Changing an antibody Fv against photosystem reaction center subunit H

Our target is photosystem reaction center subunit H from a Halobacteriales archaeon; the stretch used here may be a single domain of it.

Target sequence: MTDILAQNLIEKGVMRNDGKEMGTLENITVDLQTGKLESIVVRPKEDIVQSDFEGYDKNSEGNFLVPVGLVESVTDNIMVKDIKELMS

The binder is an antibody Fv with a heavy chain, HC, and a light chain, LC, each numbered sequentially from its first residue. Starting sequences: VH: EVQLLESGGGVVQPGGSLRLSCAASGFTFSDHYMNWVRQAPGRGLEWVSAIDDSGGTIYYADSVKGRFTISRDNSKNTLYLQMNSLRAEDTAVYYCAKASTMDLGYYTLIVINYWGQGTLVTVSS VL: DIVMTQSPLSLPVTPGEPASISCRSSQSVLYGNALTLLDWYLQKPGQSPQLLIYLRTSRHSGVPDRFSGSGSGTDFTLKISRVEAEDVGVYYCMQSLQYPYTFGQGTRLEIK

This is the structural model for those sequences.
Amino acid sequence: MTDILAQNLIEKGVMRNDGKEMGTLENITVDLQTGKLESIVVRPKEDIVQSDFEGYDKNSEGNFLVPVGLVESVTDNIMVKDIKELMS
Amino acid sequence: EVQLLESGGGVVQPGGSLRLSCAASGFTFSDHYMNWVRQAPGRGLEWVSAIDDSGGTIYYADSVKGRFTISRDNSKNTLYLQMNSLRAEDTAVYYCAKASTMDLGYYTLIVINYWGQGTLVTVSS
Amino acid sequence: DIVMTQSPLSLPVTPGEPASISCRSSQSVLYGNALTLLDWYLQKPGQSPQLLIYLRTSRHSGVPDRFSGSGSGTDFTLKISRVEAEDVGVYYCMQSLQYPYTFGQGTRLEIK
């Protein structure tokens, strides 16, 4: 889906494809020179199991940084690939 | 367990040719990108070439373009490097290396995660 | 080409003490403002290289937790919290953002 309004993404839940809840959408970054979306900024769920989400970078506020290429779909939630699948 | 076993190294004169082979086991070879990386005696690591899982996309370091050809046979779980017009500076241990990948749409994330034990190529008169 | 520069090139360490190896890239190795494509390898004496750390901070399977990766921008660090005799070898950083993939010159860690 390439034409979702940004306001509809605010505060959506972010989940891995296997159903594990990562958190909620805090923000989206854009490359100002190209206008392309770069990454989503995800505020972690309070009771998050840290070992489930190793491999994702975090910003200085402790939010996950997920490149938009890992986003597989947007339904009731934003669904992302598990970066650990790289080594499986 | 992942195993990569290189063979085909030896001593050759400048201008000569060698064909390296890498036998792979312990993983689904046809699902993985493969690489050659070399190390001149007493020196650091230099990436040489990569090939995607199907053989459809191939990359070379500038120092070997036009002289080396990477290929693979997925039915035999074997990676190859045909080296032609060899020069003294090609003298090195050549490592076969497996990569894991993740498709990010317009970009493929790659990590070289397992290496063979290497085969020595010596180019000297 | 992205040039990877390591320091120091030689690192004598007393067993049980920490060690720190620096790697600097000539340009960003960041993909999508989110993933840092910076890997670390160890080549023990007489052996082939082995992966230690990928994506700047992630330990490869079987790598002890005394190894950690960090850094930001173009400056990256591999730390060993307590050096053991088995840690001897040459450490390489590598960028995998773009071809050709490039390695640092190597840092030789030795027991003094």
């Amino acid at each position: 889906m390439t034409d979702i309004l940004a306001q509809n993404l605010i505060e959506k839940g972010v989940m891995r494809n296997d159903g594990k809840e990562m958190g909620t959408l805090e923000n989206i970054t854009v490359d100002l020179q190209t206008g392309k979306l770069e990454s989503i900024v995800v505020r972690p769920k309070e009771d998050i199991v840290q070992s489930d989400f190793e491999g994702y970078d975090k910003n200085s506020e402790g939010n996950f940084l997920v490149p938009v290429g890992l986003v597989e779909s947007v339904t009731d939630n934003i669904m992302v690939k598990d970066i650990k699948e790289l080594m499986s | 367990e992942v195993q990569l076993l290189e063979s085909g190294g030896g001593v050759v004169q400048p201008g000569g040719s060698l064909r390296l082979s890498c036998a792979a086991s312990g993983f689904t070879f046809s699902d993985h990108y493969m690489n050659w990386v070399r190390q001149a005696p007493g020196r650091g690591l230099e990436w040489v070439s990569a090939i995607d899982d199907s053989g459809g996309t191939i990359y070379y370091a500038d120092s070997v373009k036009g002289r080396f050809t990477i290929s693979r046979d997925n039915s035999k779980n074997t990676l190859y490097l045909q080296m032609n017009s060899l020069r003294a500076e090609d003298t090195a241990v050549y490592y076969c290396a497996k990569a894991s990948t993740m498709d990010l749409g317009y970009y493929t994330l790659i990590v070289i995660n397992y290496w063979g034990q290497g085969t020595l190529v010596t180019v000297s008169s | 080409d992205i040039v990877m520069t390591q320091s120091p090139l030689s690192l004598p360490v007393t067993p049980g003490e920490p060690a720190s190896i620096s790697c600097r890239s000539s340009q960003s190795v960041l993909y999508g403002n989110a993933l840092t494509l910076l890997d670390w390898y160890l080549q023990k004496p007489g052996q082939s290289p082995q992966l230690l750390i990928y994506l700047r901070t992630s330990r490869h399977s079987g790598v002890p937790d005394r190894f950690s990766g960090s850094g930001s921008g173009t400056d990256f660090t591999l730390k060993i919290s307590r050096v053991e005799a088995e840690d001897v070898g040459v450490y390489y950083c590598m960028q995998s953002l773009q071809y050709p993939y490039t390695f640092g010159q190597g840092t030789r860690l030795e027991i003094k």

Every structure and every binding outcome that follows is a computed estimate, not a measurement, and would need experiments to confirm it.

The first variant carries four substitutions: HC Asn113Phe in CDR-H3, LC Tyr54Ile in the framework, and LC Arg56Asn and LC Ser58Ile in CDR-L2. It is predicted to bind much worse than the starting design, which remains the current lead. In the lead, HC Asn113 packs against target Met87, LC Tyr54 covers target Leu86 and Met87, LC Arg56 forms a salt bridge with target Asp57, and LC Ser58 only grazes target Gly55. For the variant, the model offers no placement reliable enough to read new contacts from. Asparagine cannot replace arginine's charge, which may contribute, but four changes at once leave the blame unassigned.

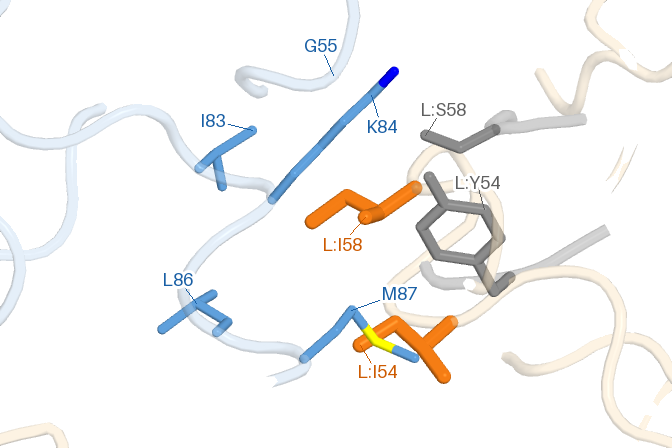
LC Ser58Ile and LC Tyr54Ile in close-up, with old side chains gray, new ones orange, and target Gly55, Ile83, Lys84, Leu86 and Met87 blue. Each close-up shows one of several predicted models, with close polar atoms joined by dashes; the text follows the consensus of the predictions, so the two can differ.

Next come HC Leu109Phe in CDR-H3 and three neighbors in CDR-L1: LC Tyr31Leu, LC Gly32Pro and LC Asn33Asp. This variant is predicted to bind about as well as the current lead, so the lead stays. Yet the binder sits differently on the target. HC Leu109 had packed on target Leu86, and Phe109 finds no lasting partner. LC Tyr31 and Gly32 had made only slight contacts, and their replacements make none that last. LC Asn33 had packed on target Glu38; Asp33 now brushes target Ile10. With the whole placement changed, the contacts cannot tell us what each substitution is worth.

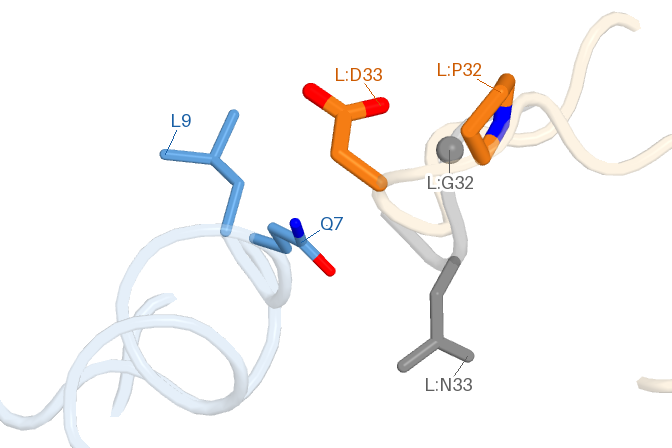
LC Asn33Asp and LC Gly32Pro in close-up, the old binder laid onto the new pose, with target Gln7 and Leu9.

Now a single substitution, LC Ser58Ile in CDR-L2, on its own this time. It is predicted to bind much better, and it becomes the current lead. Where Ser58 merely grazed target Gly55, Ile58 packs against target Glu54, Gly55 and Lys84. The likely reason is size and greasiness: isoleucine can cover the nonpolar parts of these residues, which a short hydroxyl side chain cannot. Over on the heavy chain, Leu104 also gains target Pro67 and a backbone-to-backbone hydrogen bond with target Gly69, while Leu109 reaches target Ile83.

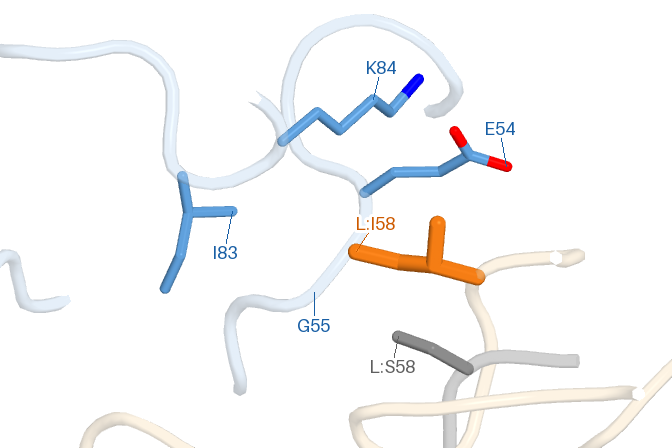
LC Ser58Ile in close-up, with target Glu54, Gly55, Ile83 and Lys84.

From that lead we take HC Ser100Phe, in CDR-H3. The variant is predicted to bind much worse, and it is set aside. Ser100 uses its side chain to hydrogen-bond the backbone of target Leu86 and packs there too. Phe100 gives up the hydrogen bond and lies on target Leu86 and Met87. Meanwhile HC Met102 loses target Glu85, HC Leu109 loses target Ile83, and HC Val111 loses target Leu86. A plausible reading is that the large aromatic ring crowds its neighbors in the loop.

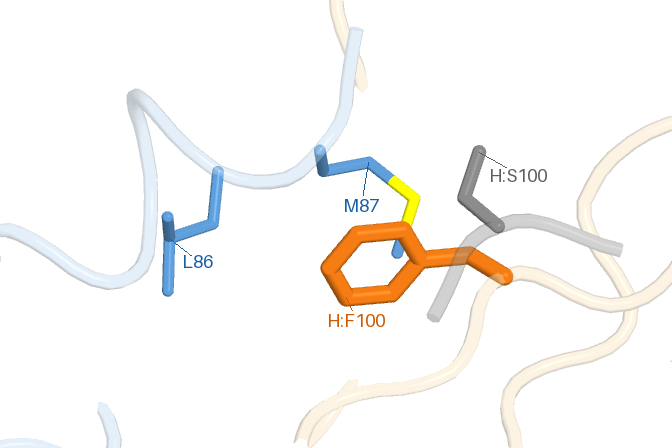
HC Ser100Phe in close-up, with target Leu86 and Met87.

The following variant combines HC Ser100Asn, HC Met102Glu and HC Gly105Asp, all in CDR-H3, with LC Ala34Ser in CDR-L1. It is predicted to bind worse, so the lead is unchanged. Asn100 leaves target Leu86, packing on target Met87 and hydrogen-bonding the backbone of target Ser88. Met102 had spread over target Leu70, Ile83, Glu85 and Leu86; Glu102 keeps only Leu86 and adds a salt bridge with target Lys81. Residue 105 still makes only slight contact, and Ser34 keeps every contact Ala34 had. One possible cost is the exchange of broad nonpolar packing for a charge pair, though the set cannot prove it.

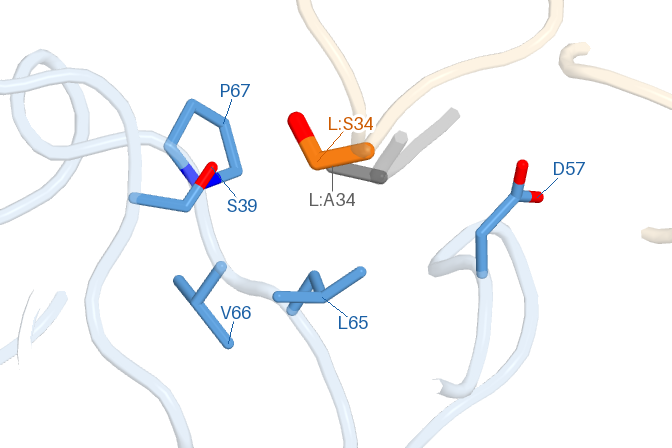
LC Ala34Ser in close-up, with target Ser39, Asp57, Leu65, Val66 and Pro67.

LC Gly32Ala, in CDR-L1, is tried alone. It is predicted to bind about as well as the current lead and is not carried forward. Gly32 had only grazed target Glu38, Ser39 and Leu65. Ala32 packs on target Glu38, and its backbone hydrogen-bonds target Ser39. On the heavy chain, however, Leu104 trades target Pro67 for Gly69 and loses its backbone pairing with Gly69. Those gains and losses may simply offset each other.

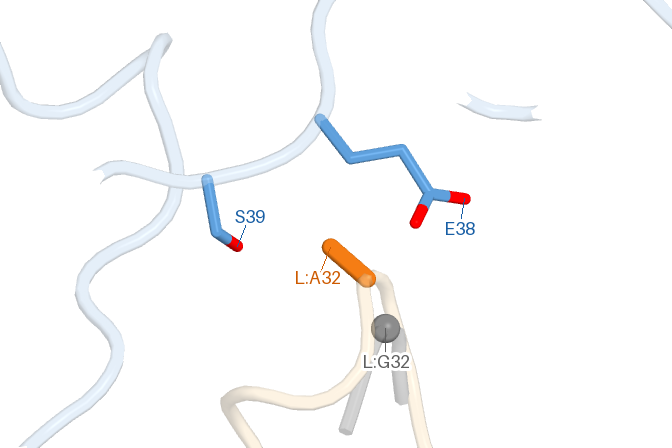
LC Gly32Ala in close-up, with target Glu38 and Ser39.

Another group of four: HC Met102Ile, HC Asp103Trp and HC Gly105Leu in CDR-H3, plus LC Ala34Gln in CDR-L1. This variant is predicted to bind much worse, and the lead stands. Ile102 holds target Leu86 and adds Met87, but loses Leu70, Ile83 and Glu85. Trp103 finds no lasting contact where Asp103 had slight ones, and Leu105 does little more than Gly105 did. Gln34 gains side-chain hydrogen bonds to target Ser39 and the backbone of target Glu38, keeps its backbone pairing with target Asp57, and gives up target Leu65. HC Ser100 also leaves target Leu86. The shrunken footprint at position 102 may matter, but the substitutions are not separated.

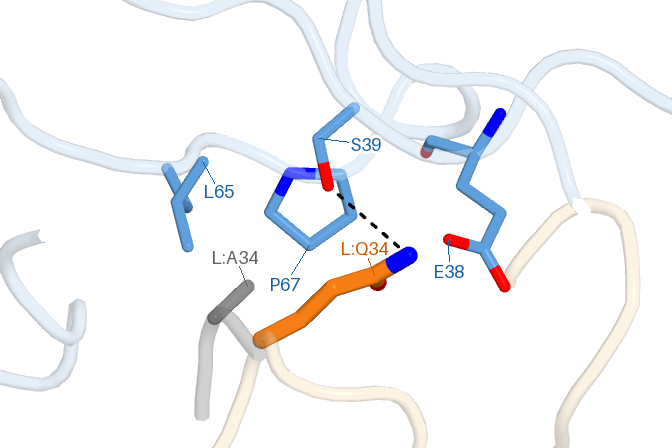
LC Ala34Gln in close-up, with target Glu38, Ser39, Leu65 and Pro67.

HC Asn113Asp, in CDR-H3, is about as small a change in shape as one can make. Even so, it is predicted to bind much worse, and the lead is kept. Both side chains pack on target Met87, so the local contact survives; the recorded loss is the hydrogen bond from HC Ser100 to target Leu86. What differs at position 113 is charge, and a negative group is probably a poor neighbor for a nonpolar methionine.

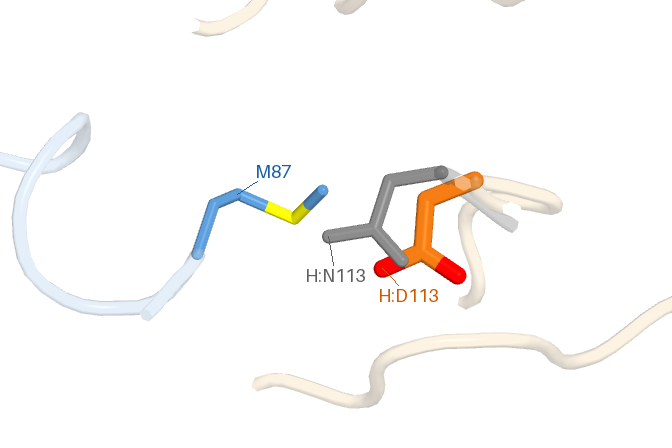
HC Asn113Asp in close-up, with target Met87.

Back in CDR-L2, LC Ile58Val trims the side chain slightly. The variant is predicted to bind worse, and Ile58 stays. Val58 still packs on target Glu54 and Lys84 but loses target Gly55. At a distance, HC Leu104 loses target Pro67 and its backbone pairing with Gly69, and LC Leu30 loses target Asp57. Valine is just as nonpolar in character but smaller, so it probably covers too little here.

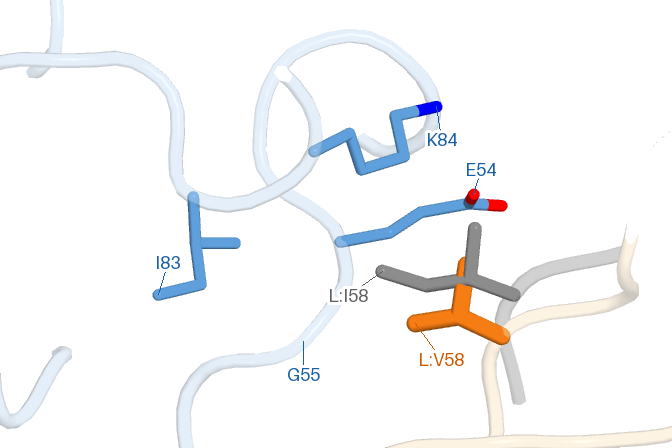
LC Ile58Val in close-up, with target Glu54, Gly55, Ile83 and Lys84.

LC Tyr54His changes a framework residue beside CDR-L2. It is predicted to bind much worse, leaving the lead in place. His54 packs on the same target residues as Tyr54, Leu86 and Met87. HC Ser100 moves its hydrogen bond from target Leu86 to the backbone of target Ser88, and HC Leu104 swaps target Pro67 for Gly69 while losing its backbone pairing. Histidine's ring is smaller and more polar than tyrosine's, which likely suits these nonpolar partners less well.

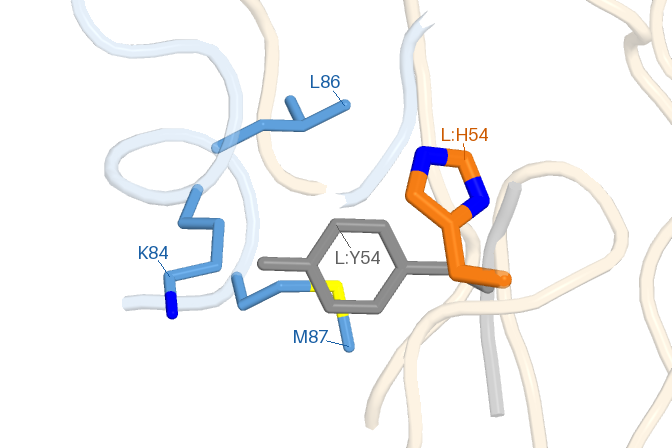
LC Tyr54His in close-up, with target Lys84, Leu86 and Met87.

LC Ala34Ser, seen earlier in a group, now stands alone in CDR-L1. It is predicted to bind about equally well, so the lead does not change. Ser34 retains the backbone pairing with target Asp57 and the packing on target Leu65 and Pro67. Neighboring LC Asn33 gains hydrogen bonds to target Thr29, Glu38 and Ser39, while HC Ser100 loses its bond to target Leu86 and HC Leu104 loses target Pro67 and its backbone pairing. Serine is nearly as small as alanine, which fits the tie.

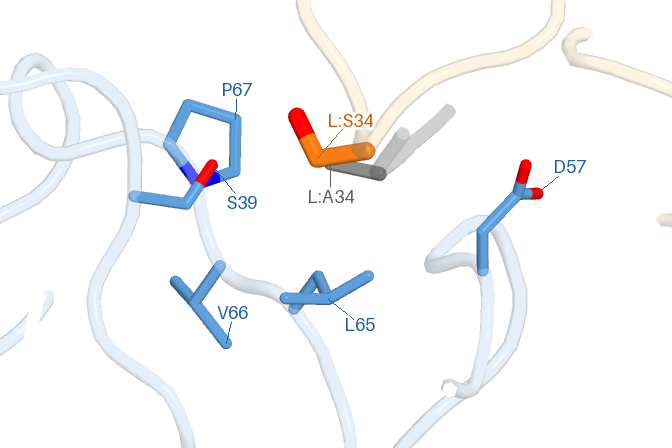
LC Ala34Ser in close-up, with target Ser39, Asp57, Leu65, Val66 and Pro67.

The next variant joins HC Asp103Asn and HC Gly105Ser in CDR-H3 to LC Arg56Lys and LC Ile58Tyr in CDR-L2. It is predicted to bind much worse, and the lead remains. Lys56 preserves the salt bridge with target Asp57. Tyr58 holds target Gly55 and Lys84 but trades Glu54 for Ile83. The backbone of Asn103 hydrogen-bonds target Lys81, and Ser105 still makes only slight contact. HC Met102 loses target Leu70. Tyrosine may be too bulky for the place isoleucine fills, but nothing here isolates it.

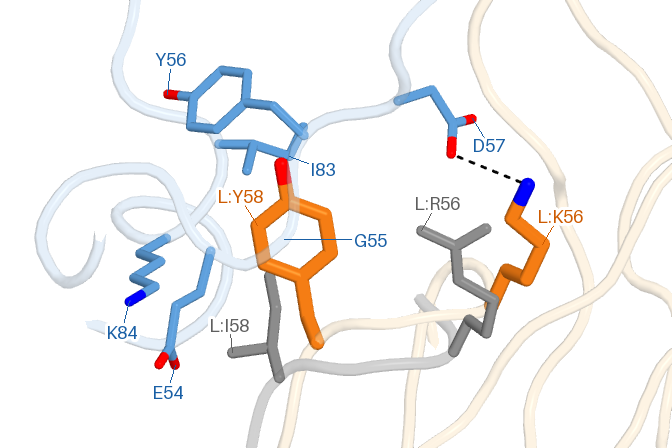
LC Ile58Tyr and LC Arg56Lys in close-up, with target Glu54, Gly55, Tyr56, Asp57, Ile83 and Lys84.

LC Tyr101Leu, in CDR-L3, is a large change on paper. It is predicted to bind about as well as the lead, which stays. Neither Tyr101 nor Leu101 keeps steady contact with the target, so there is little binding surface to win or lose at this position.

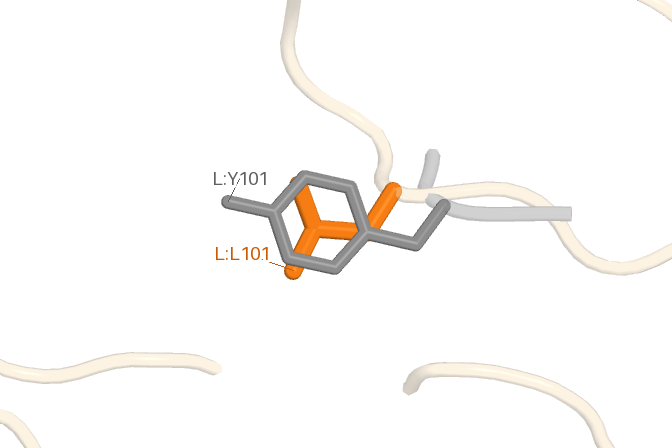
LC Tyr101Leu in close-up, with no target residue close enough to be drawn.

Now four together: HC Ser100Gly in CDR-H3, LC Gly32Ala in CDR-L1, and LC Thr57Ser and LC His60Ala in CDR-L2. This variant is predicted to bind better, and all four substitutions are carried into the current lead. Gly100 only touches target Leu86, Ser57 drops Thr57's hydrogen bond to the backbone of target Gly55, and Ala60 leaves target Met87. On the other side, Ala32 packs on target Glu38 and Pro67 and its backbone bonds Ser39, LC Ala34 adds target Val66, and LC Leu51 picks up target Met87. Since Gly32Ala alone changed little, it does not account for the gain by itself; the contacts do not settle what does.

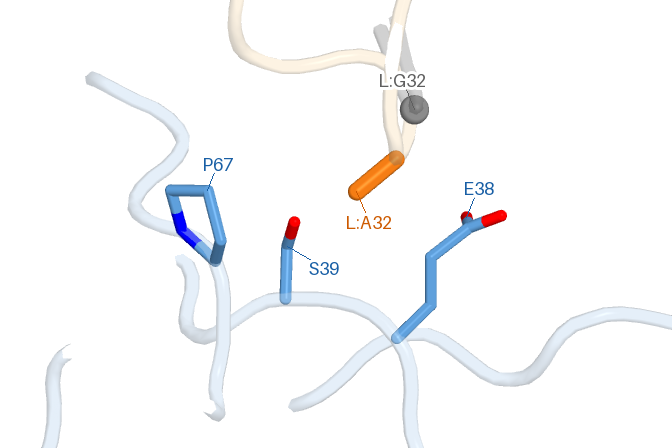
LC Gly32Ala in close-up, with target Glu38, Ser39 and Pro67.

From this lead, HC Gly100Ser, LC Ala32Gly and LC Ile58Ser restore three starting residues, and HC Asn113Ser is added. The variant is predicted to bind worse and is dropped. The binder settles elsewhere: Ser100 and Ser113 both meet target Leu32, Gly32 grazes target residues 7 to 9, and Ser58 hydrogen-bonds target Asn27 and the backbone of target Ile28. Lost are Ile58's packing on target Glu54 and Gly55 and Asn113's contacts with Met87. Losing isoleucine's nonpolar cover may contribute, though not demonstrably alone.

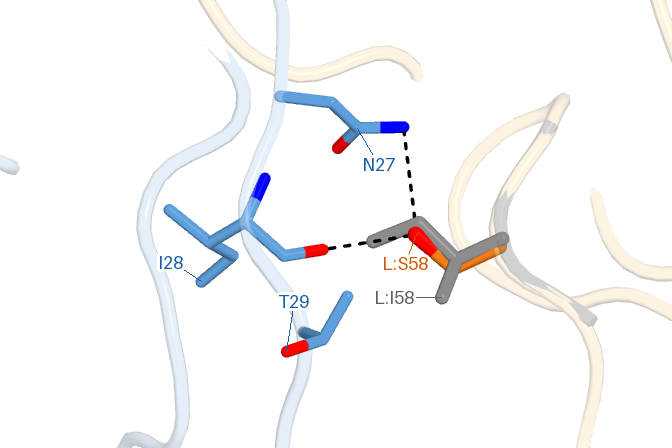
LC Ile58Ser in close-up, the old binder laid onto the new pose, with target Asn27, Ile28 and Thr29.

HC Leu104Pro and HC Asn113Gly in CDR-H3 are paired with LC Thr36Tyr in CDR-L1 and LC Ile58Leu in CDR-L2. The result is predicted to bind much worse, so the lead is retained. In the lead, Leu104 packs on target Gly69 and Leu70, Asn113 hydrogen-bonds the backbone of Met87, Thr36 grazes Gly55 and Asp57, and Ile58 covers Glu54 and Gly55. The variant's placement is too uncertain to say what replaces them. Proline's rigidity could disturb the loop, but that is only one candidate.

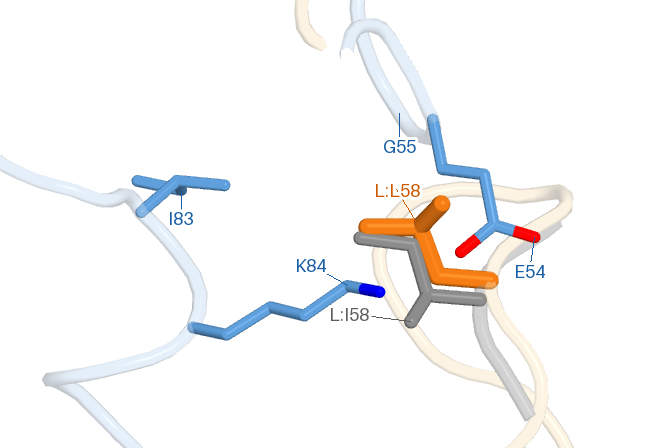
LC Ile58Leu in close-up, the variant laid onto the earlier design's pose, with target Glu54, Gly55, Ile83 and Lys84.

A light-chain group follows: Tyr31Thr, Ala32Pro and Leu35His in CDR-L1, and Tyr54Trp in the framework. It is predicted to bind much worse, and none of it is kept. Thr31 loses target Pro67. Pro32 only grazes target Glu38, without the backbone bond to Ser39. His35 exchanges target Tyr56 for Ile83 and a hydrogen bond to the backbone of Gly55. Trp54 keeps target Leu86 and Met87 and adds Lys84. Nearby, LC Ala34 loses its backbone pairing with target Asp57. Stiff proline may upset this backbone-bonded stretch, but the group hides each share.

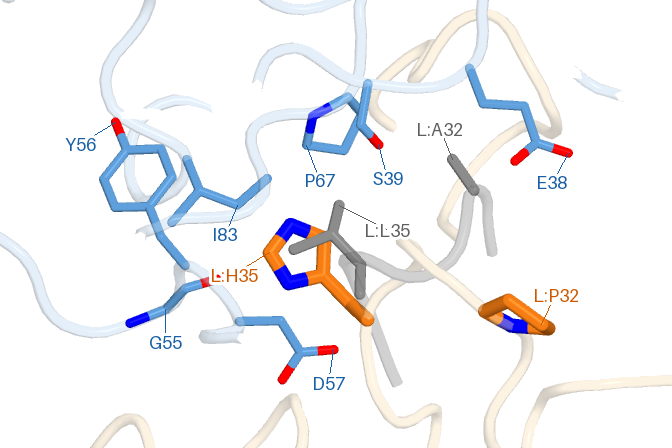
LC Leu35His and LC Ala32Pro in close-up, with target Glu38, Ser39, Gly55, Tyr56, Asp57, Pro67 and Ile83.

Finally, LC Ser57Gly in CDR-L2. It is predicted to bind about the same, and Ser57 stays. Ser57 only grazes target Gly55, and Gly57 makes no steady contact, so little was at stake.

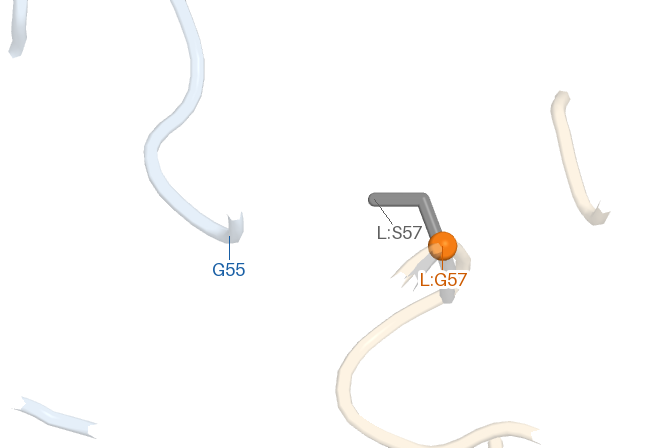
LC Ser57Gly in close-up, with target Gly55.

The best design overall is therefore the lead with HC Ser100Gly, LC Gly32Ala, LC Thr57Ser, LC Ser58Ile and LC His60Ala, predicted to bind much better than the start. Final sequences: VH: EVQLLESGGGVVQPGGSLRLSCAASGFTFSDHYMNWVRQAPGRGLEWVSAIDDSGGTIYYADSVKGRFTISRDNSKNTLYLQMNSLRAEDTAVYYCAKAGTMDLGYYTLIVINYWGQGTLVTVSS VL: DIVMTQSPLSLPVTPGEPASISCRSSQSVLYANALTLLDWYLQKPGQSPQLLIYLRSIRASGVPDRFSGSGSGTDFTLKISRVEAEDVGVYYCMQSLQYPYTFGQGTRLEIK

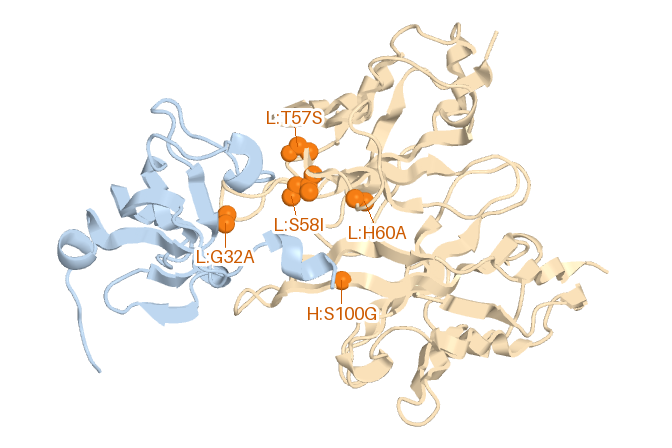
The whole final complex, target pale blue and binder pale orange, with the side chains that differ from the start as orange spheres.

So what does this target want from a binder? The clearest lesson is at LC 58, beside target Glu54 and Gly55: the predictions favor isoleucine. Serine and valine do worse when tested singly against it, while tyrosine and leucine appear only in losing groups. At LC 54, facing target Leu86 and Met87, they favor tyrosine over histidine; isoleucine and tryptophan remain unseparated from their companions. At HC 113, keep neutral asparagine next to Met87 and avoid aspartate. At HC 100, avoid phenylalanine; glycine sits in the best design, but its own contribution is unproven.

Other positions deserve a lighter touch. HC Met102 and HC Leu104 supply nonpolar cover around target Leu70, and groups that replace them fare worse, without proving why. LC Arg56 pairs with target Asp57, yet keeping a positive charge there did not rescue the lysine group. LC 34 tolerates alanine or serine, and LC 32 glycine or alanine, with proline there a risk rather than a proven fault. LC 57 and LC 101 offer little leverage. Overall, the predictions favor well-fitted nonpolar side chains against the target's 83 to 87 stretch, small residues along CDR-L1 at 32 and 34, and caution about adding bulk or charge in CDR-H3.